Biochemist: The target is an ester cyclase from Anaeromyxobacter: MAVDIKQSHRRLFEEAWTKGNFGVFDEICDRGYRGHDPMTGDTDLEQTRETCRMYRSAFPDVKPTFLGSYADGDTVVTHWRMTGTHRGALMGIEPTGTRCTVEGISLAKFKGGKIVEEWTQWDGLGLLRQLGVAPTAQPGAGARPPETRPHA

The starting minibinder is: MRRIIDALVMLNEIDGEDIAIVNLVFKDEDGLSFTAVRIPADELADAMDGRRISVRALKRLLRKHGHDVLDDVVGEDEEVDFSISPEYRRRR

Co-folded model of the target and the binder:
Amino acid sequence: MAVDIKQSHRRLFEEAWTKGNFGVFDEICDRGYRGHDPMTGDTDLEQTRETCRMYRSAFPDVKPTFLGSYADGDTVVTHWRMTGTHRGALMGIEPTGTRCTVEGISLAKFKGGKIVEEWTQWDGLGLLRQLGVAPTAQPGAGARPPETRPHA
Amino acid sequence: MRRIIDALVMLNEIDGEDIAIVNLVFKDEDGLSFTAVRIPADELADAMDGRRISVRALKRLLRKHGHDVLDDVVGEDEEVDFSISPEYRRRR
Repeated sequence: MAVDIKQSHRRLFEEAWTKGNFGVFDEICDRGYRGHDPMTGDTDLEQTRETCRMYRSAFPDVKPTFLGSYADGDTVVTHWRMTGTHRGALMGIEPTGTRCTVEGISLAKFKGGKIVEEWTQWDGLGLLRQLGVAPTAQPGAGARPPETRPHA
Repeated sequence: MRRIIDALVMLNEIDGEDIAIVNLVFKDEDGLSFTAVRIPADELADAMDGRRISVRALKRLLRKHGHDVLDDVVGEDEEVDFSISPEYRRRR
């Protein structure tokens, strides 16, 4: 219903990525939000918002599709796919016109109905390869994501 | 113990070698968890039938490369059906 954290996580993707409503980050994310992403490393809320704005600027038609959505306790896992057309400059790469598709998995931890921390794995190197760039390694965190819940 | 409920494989390249990043989502009585491990891409491709691999075969393959993340997973005769990153599917 209104407190469904699965729907809240999906709404974040739809409002920010599909619609460009970056104010949604303030609605759904805690001010102390921490994000973990292999392309950017660790980010706070403003850095995460700006990363979303950067990708949307390069792919103004970006659109998520949800391949899996799971919730247990205060944790949501969303398996997503993003599609978009490369129509703006991205990290020094001029628009190629390429229709790109990438997949990722994000785990979000909620507290008080808002996301306090989020871990993402996604195919950032695959995106660059679709744009005709041959990267040698992903920047950022590197290996596996950290443990996302306390050990029992 | 744990059950695999979703899986995604992505392609990476490290030092000229193609590496598969195997992303696994688990569920057990304590909740959800998410793990990513790396193995040689050609070995995963050789072990798969399309985008499917049995839990037993995947466990053996991951153990071969030093990963014990499936040691406590149930349903060894069940199959994992990977979502495969589009770049991985293109097969250069």

Structural biologist: Every structure and binding change here is predicted by computer, not measured.

Biochemist: Can the Asn12Thr design out-bind the starting one?

Structural biologist: No, it is predicted to tie. Asn12, on the binder's first strand, rests against the target's Leu125, which threonine only grazes. That contact seems to matter little here, and Asn12 stays.

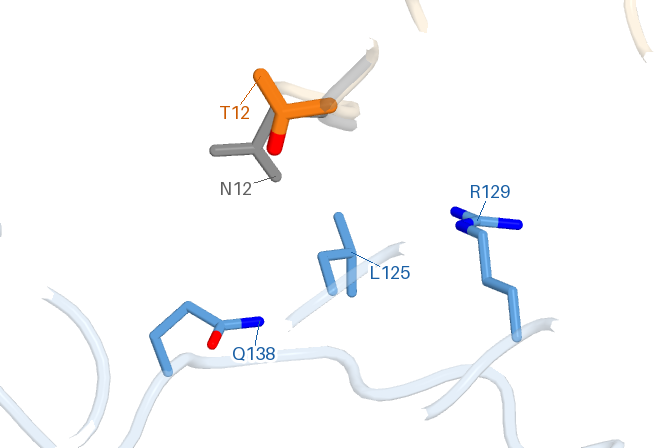
Asn12Thr near target Leu125 and Arg129, with the old side chain gray, the new one orange and target residues blue. Only one of the repeated predictions is pictured each time, with dashes for its possible hydrogen bonds; only those that persist from model to model count as bonds in the text.

Biochemist: What's the verdict on Phe34Asn?

Structural biologist: Unfavourable, with far weaker predicted binding. Phe34, on the third strand, lies against the target's Ile105, Leu107, Gln121 and Pro145. Asparagine trades these for hydrogen bonds to target Thr148, probably poor compensation for uncovering a largely hydrophobic patch.

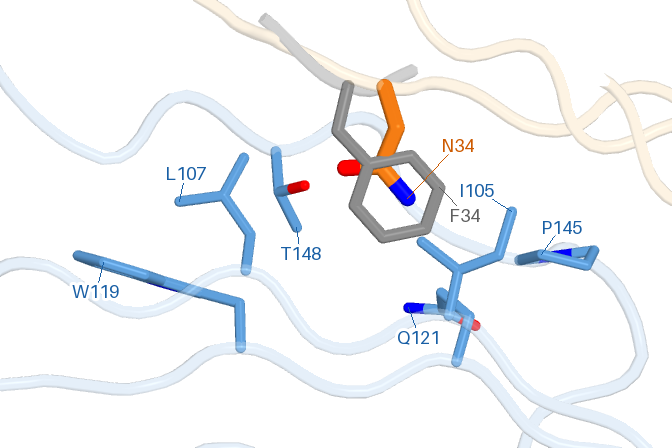
Phe34Asn with target Ile105, Leu107, Gln121, Pro145 and Thr148.

Biochemist: If the best design so far acquires Met10Asn, which way does binding move?

Structural biologist: Downward, most likely. Met10, on the first strand, touches the target's Trp122 and Asp123, while asparagine reaches only Asp123. Binder Phe34 gains contact with target Trp119, but that apparently cannot replace a long nonpolar side chain against Trp122.

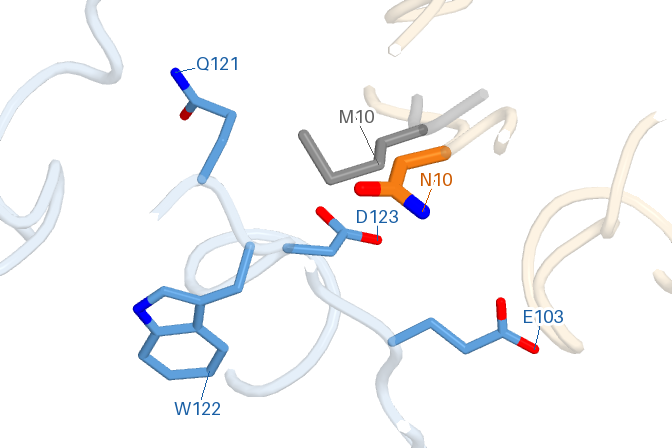
Met10Asn with target Trp122 and Asp123.

Biochemist: After Ile5Trp/Leu8Lys, does the binder attach better?

Structural biologist: No, it is predicted to attach far less well. On the first strand, Ile5 meets the target's Tyr70, and Leu8 covers its Glu103, Gly104 and Ile105. The variant cannot be placed reliably, so its contacts are unknown. A bulky tryptophan or a buried lysine charge could each be responsible.

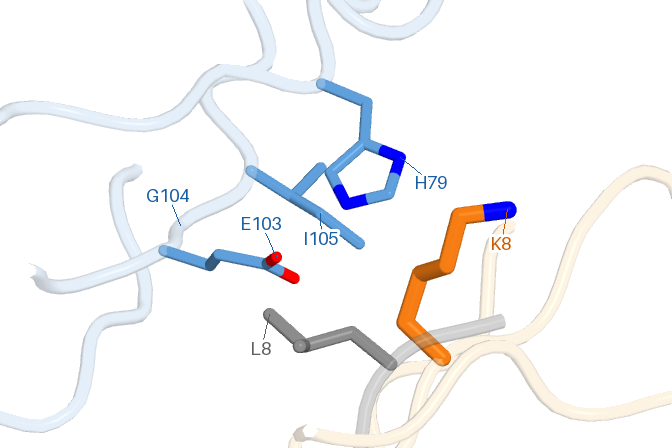
Leu8Lys with target Glu103, Gly104 and Ile105.

Biochemist: How does Ile14Asp/Ser83Thr compare in affinity with the best design so far?

Structural biologist: It falls short in the prediction. First-strand Ile14 only brushes target Thr136, and aspartate finds no lasting partner. Ser83, in a loop, hydrogen-bonds to target Glu103, whereas threonine leans on target His79 instead. Losing that bond is a plausible cause, though the substitutions aren't separated.

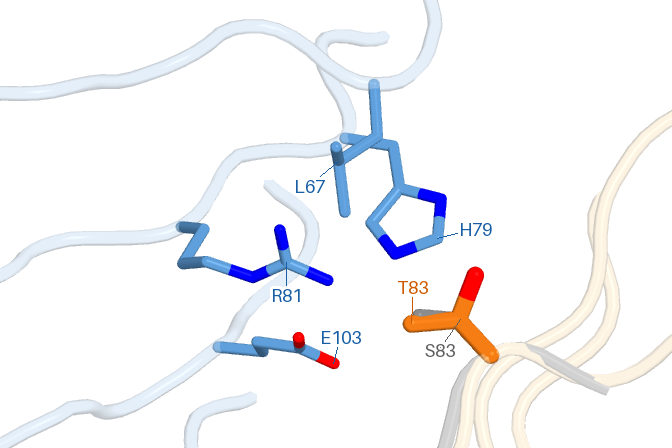
Ser83Thr with target His79 and Glu103.

Biochemist: What happens to affinity when Pro86Asn is introduced?

Structural biologist: Predicted affinity rises. The loop proline sits against target Thr101, while asparagine hydrogen-bonds to target Asp123. Neighbouring binder Ser85 also settles against target Glu103 and bonds to its backbone, perhaps because the loop is freer without proline. These gains seem to outweigh losing the salt bridge from binder Asp28 to target Arg149, and the contacts of binder Phe34 and Glu87 with target Pro145 and Gly126, respectively. Pro86Asn is carried forward in the best design so far.

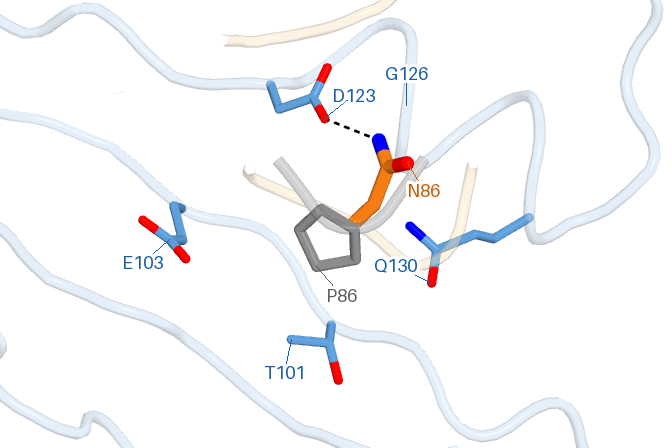
Pro86Asn with target Thr101, Glu103 and Asp123.

Biochemist: Can Asp6Lys/Ile14Glu out-bind that design?

Structural biologist: No, it is predicted to fall far short. First-strand Asp6 hydrogen-bonds to the target's Tyr70 and His79; lysine touches both but bonds only to His79. Position 14 goes from grazing target Leu125 to resting on target Ala137. Binder Met10 and Asn23 gain contact with target Gln121, but binder Ser83 and Ser85 lose their bonds to target Glu103. The lost hydrogen bonds may explain the drop, without singling out either substitution.

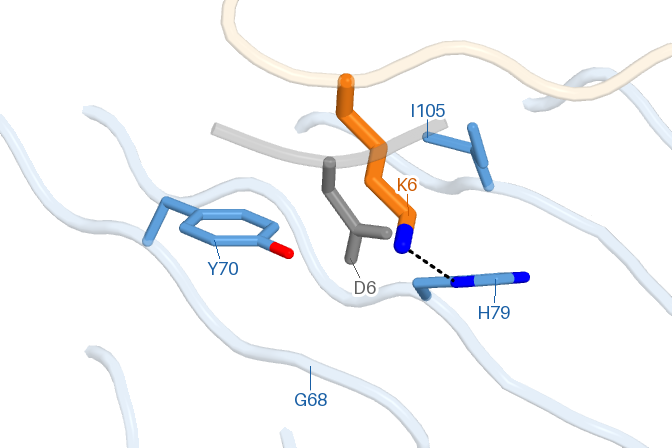
Asp6Lys with target Tyr70 and His79.

Biochemist: What's the verdict on Ile5Leu/Ser85Arg?

Structural biologist: Unfavourable: computed binding is much weaker. Leucine keeps position 5 against target Tyr70 and adds a backbone hydrogen bond to it. Arginine, however, gives up Ser85's bonds to the target's Glu103 backbone and Asp123, and binder Asn86 lets go of Asp123 too. I suspect arginine is too large for this loop site, though the leucine may contribute.

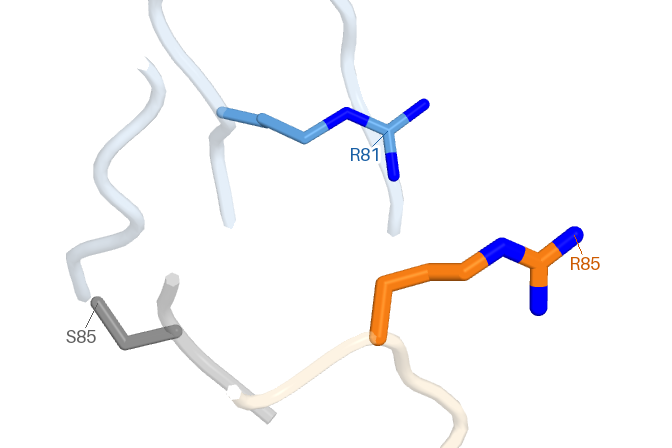
Ser85Arg near target Arg81, with the old binder laid onto the new pose.

Biochemist: Suppose the best design so far acquires Leu11Ile/Asn12Phe. Where does binding go?

Structural biologist: Sharply downward, most likely. Either side chain at first-strand position 11 only skims target Arg129. In the best design so far, Asn12 touches target Leu125 and now also hydrogen-bonds to the target's Asp123, Arg129 and Gly126 backbone. Phenylalanine keeps only the Leu125 contact. Since threonine is tolerated in the starting design, this site may prefer something small and polar, but the pairing leaves that uncertain.

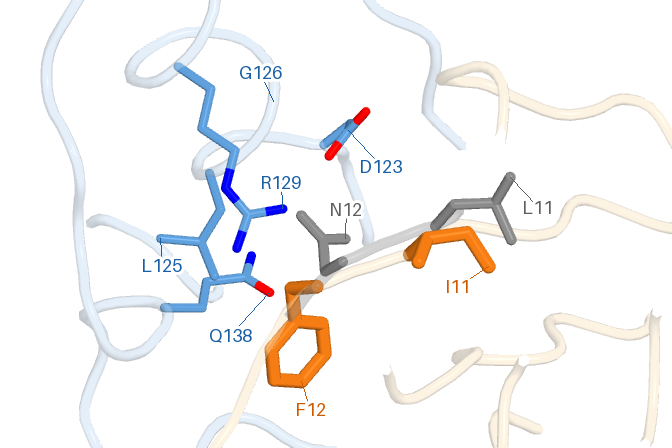
Leu11Ile/Asn12Phe with target Asp123, Leu125, Gly126 and Arg129.

Biochemist: Does the binder attach better after Asn23Tyr/Asn86Asp?

Structural biologist: No, far less well, as modelled. Second-strand Asn23 hardly reaches the target's Ile105 and Gln121, while tyrosine bonds to its Glu103 backbone and lies over Gly104. Aspartate at 86 loses the bond to target Asp123, plausibly through charge repulsion. The binder also shifts, parting its Leu8, Asn12 and Ser85 from the target's Gly104, Leu125 and Glu103 backbone, respectively. Either substitution could drive that.

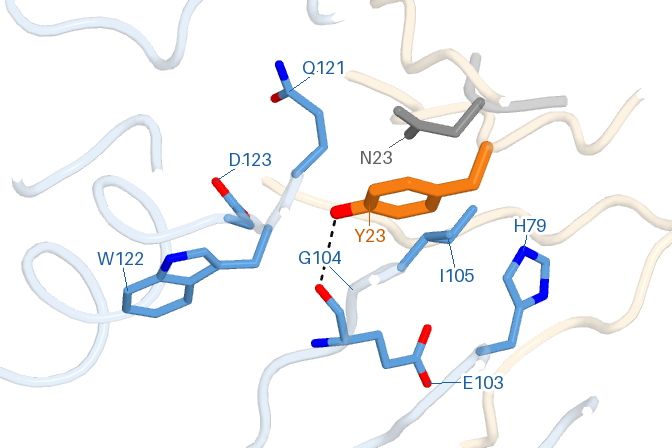
Asn23Tyr with target Glu103, Gly104, Ile105 and Gln121.

Biochemist: How does Asp15Tyr/Ser83Leu compare with the best design so far?

Structural biologist: Its predicted affinity is far lower. Loop residue 15 goes from brushing target Ala137 to lying against target Thr136. Leucine at 83 meets the target's Leu67 and His79 but cannot make serine's hydrogen bond to its Glu103. Binder Ser85 loses its bonds to target Glu103 and Asp123, and binder Val25 leaves target Ile105. The new packing seems a poor exchange for the loop's polar network.

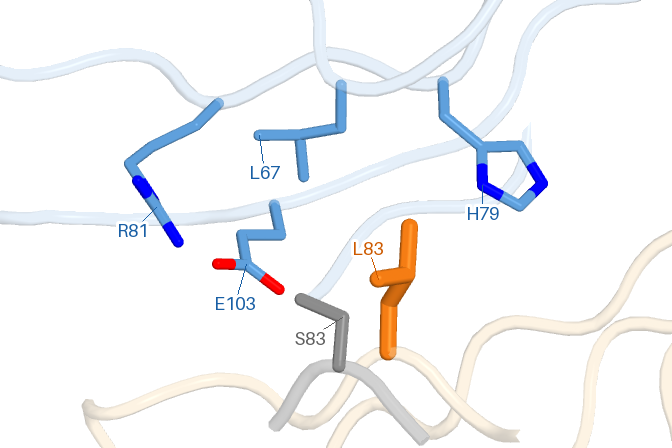
Ser83Leu with target Leu67, His79 and Glu103.

Biochemist: What happens to affinity with Asp6Gly/Leu8Ala?

Structural biologist: Expected affinity falls steeply. Asp6 bonds to the target's Tyr70 and His79, and Leu8 fits against its His79, Glu103, Gly104 and Ile105. No dependable arrangement emerges for the variant. Trimming both side chains presumably removes much of the strand's grip, and glycine may also loosen the strand itself.

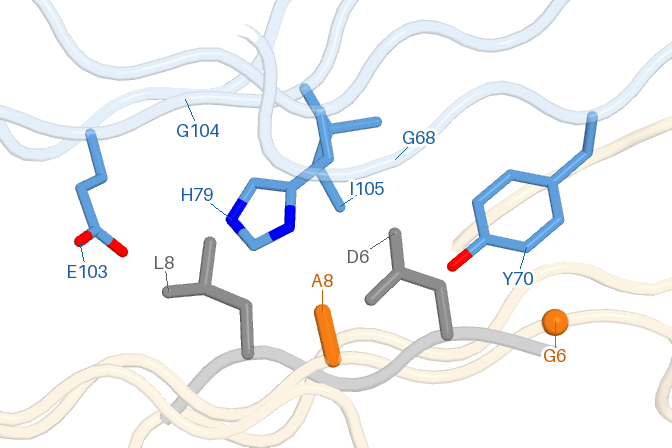
Asp6Gly/Leu8Ala with target Tyr70, His79, Glu103, Gly104 and Ile105.

Biochemist: Can Ile21Thr/Phe34Met out-bind the best design so far?

Structural biologist: Yes, it is predicted to. Second-strand position 21 has no consistent target partner before or after. Methionine at 34 keeps phenylalanine's contacts with the target's Ile105, Leu107 and Trp119, dropping Gln121. A flexible hydrophobic chain may fit that patch better, but the contacts don't clearly explain the gain, and neither substitution can take sole credit. Both are carried forward alongside Pro86Asn.

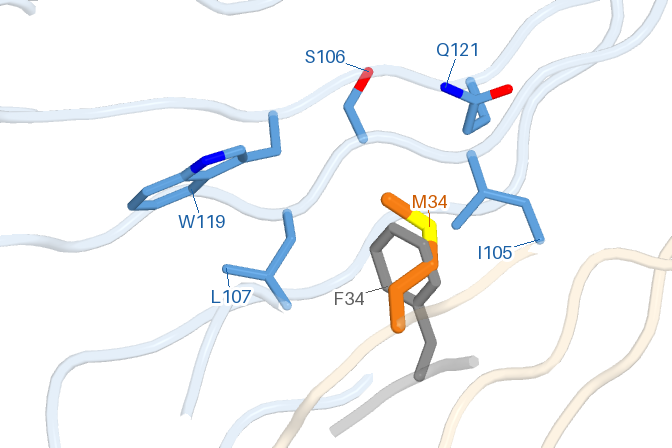
Phe34Met with target Ile105, Leu107, Trp119 and Gln121.

Biochemist: What's the verdict on Asp15Glu/Lys27Ile?

Structural biologist: Unfavourable, with much weaker modelled binding. Asp15 only grazes target Ala137, whereas second-strand Lys27 forms a salt bridge with target Asp72. The variant's placement is too uncertain to give contacts. Removing the positive charge seems a likelier cause than lengthening a peripheral acid, though neither is tried alone.

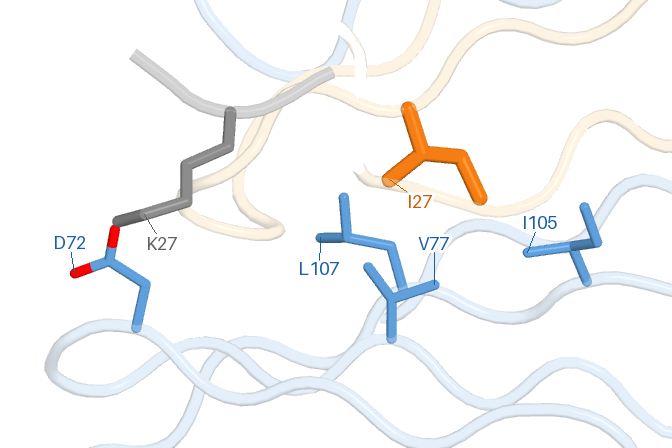
Lys27Ile near target Asp72 and Val77, with the variant laid onto the earlier design's pose.

Biochemist: If the best design so far acquires Val25Met, which way does binding move?

Structural biologist: Downward, the prediction says. Both side chains at this second-strand site touch the target's Val77 and Ile105, but with methionine, binder Leu8 loses contact with Ile105, perhaps through crowding. New salt bridges from binder Glu13 to target Arg129 and binder Asp28 to target Arg149 apparently don't compensate. Val25 stays.

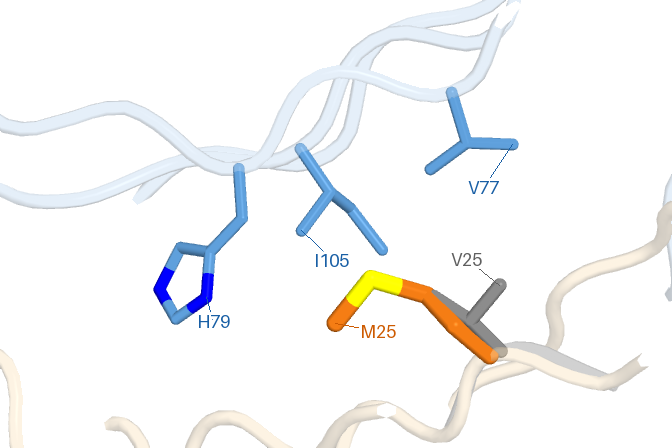
Val25Met with target Val77 and Ile105.

Biochemist: Which design ranks best overall?

Structural biologist: Ile21Thr/Phe34Met/Pro86Asn, which has a confidently modelled interface and is predicted to bind far better than the start: MRRIIDALVMLNEIDGEDIATVNLVFKDEDGLSMTAVRIPADELADAMDGRRISVRALKRLLRKHGHDVLDDVVGEDEEVDFSISNEYRRRR

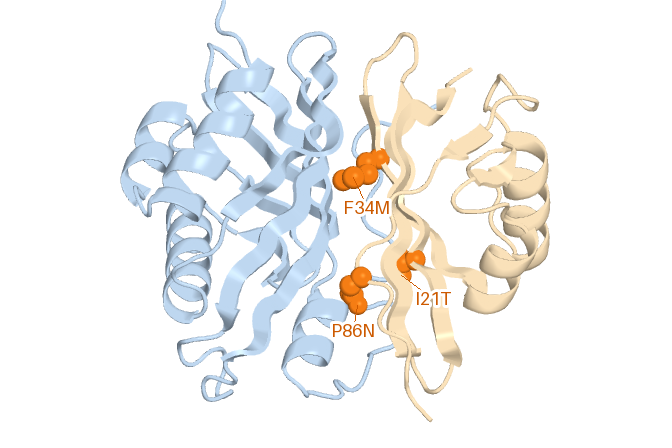
The whole final complex, with the target pale blue, the binder pale orange and side chains that differ from the start as orange spheres.

Biochemist: What does this target want from a binder?

Structural biologist: The predictions favour well-sized hydrophobic side chains across the target's strands. That means binder Leu8 over target Glu103 to Ile105, a compact Val25 against target Val77 and Ile105, and a large nonpolar residue such as Met34 against target Ile105, Leu107 and Trp119. Binder Ile5 and Leu32 both cover target Tyr70, although Leu32 is never varied.

Around that core, they favour specific polar partners: binder Asp6 for target Tyr70 and His79, a positive Lys27 for target Asp72, and the binder's small, neutral Asn12, Ser83, Ser85 and Asn86 hydrogen-bonding around target Glu103 and Asp123. A long Met10 keeps target Trp122 in reach.

They disfavour short polar replacements at binder positions 10 and 34, and a longer chain at 25. Less certainly, since the evidence comes from paired substitutions, they argue against charging or shrinking Leu8, replacing Asp6 or Lys27, adding bulk at 12, 83 or 85, and putting an acid at 86 beside the target's Asp123.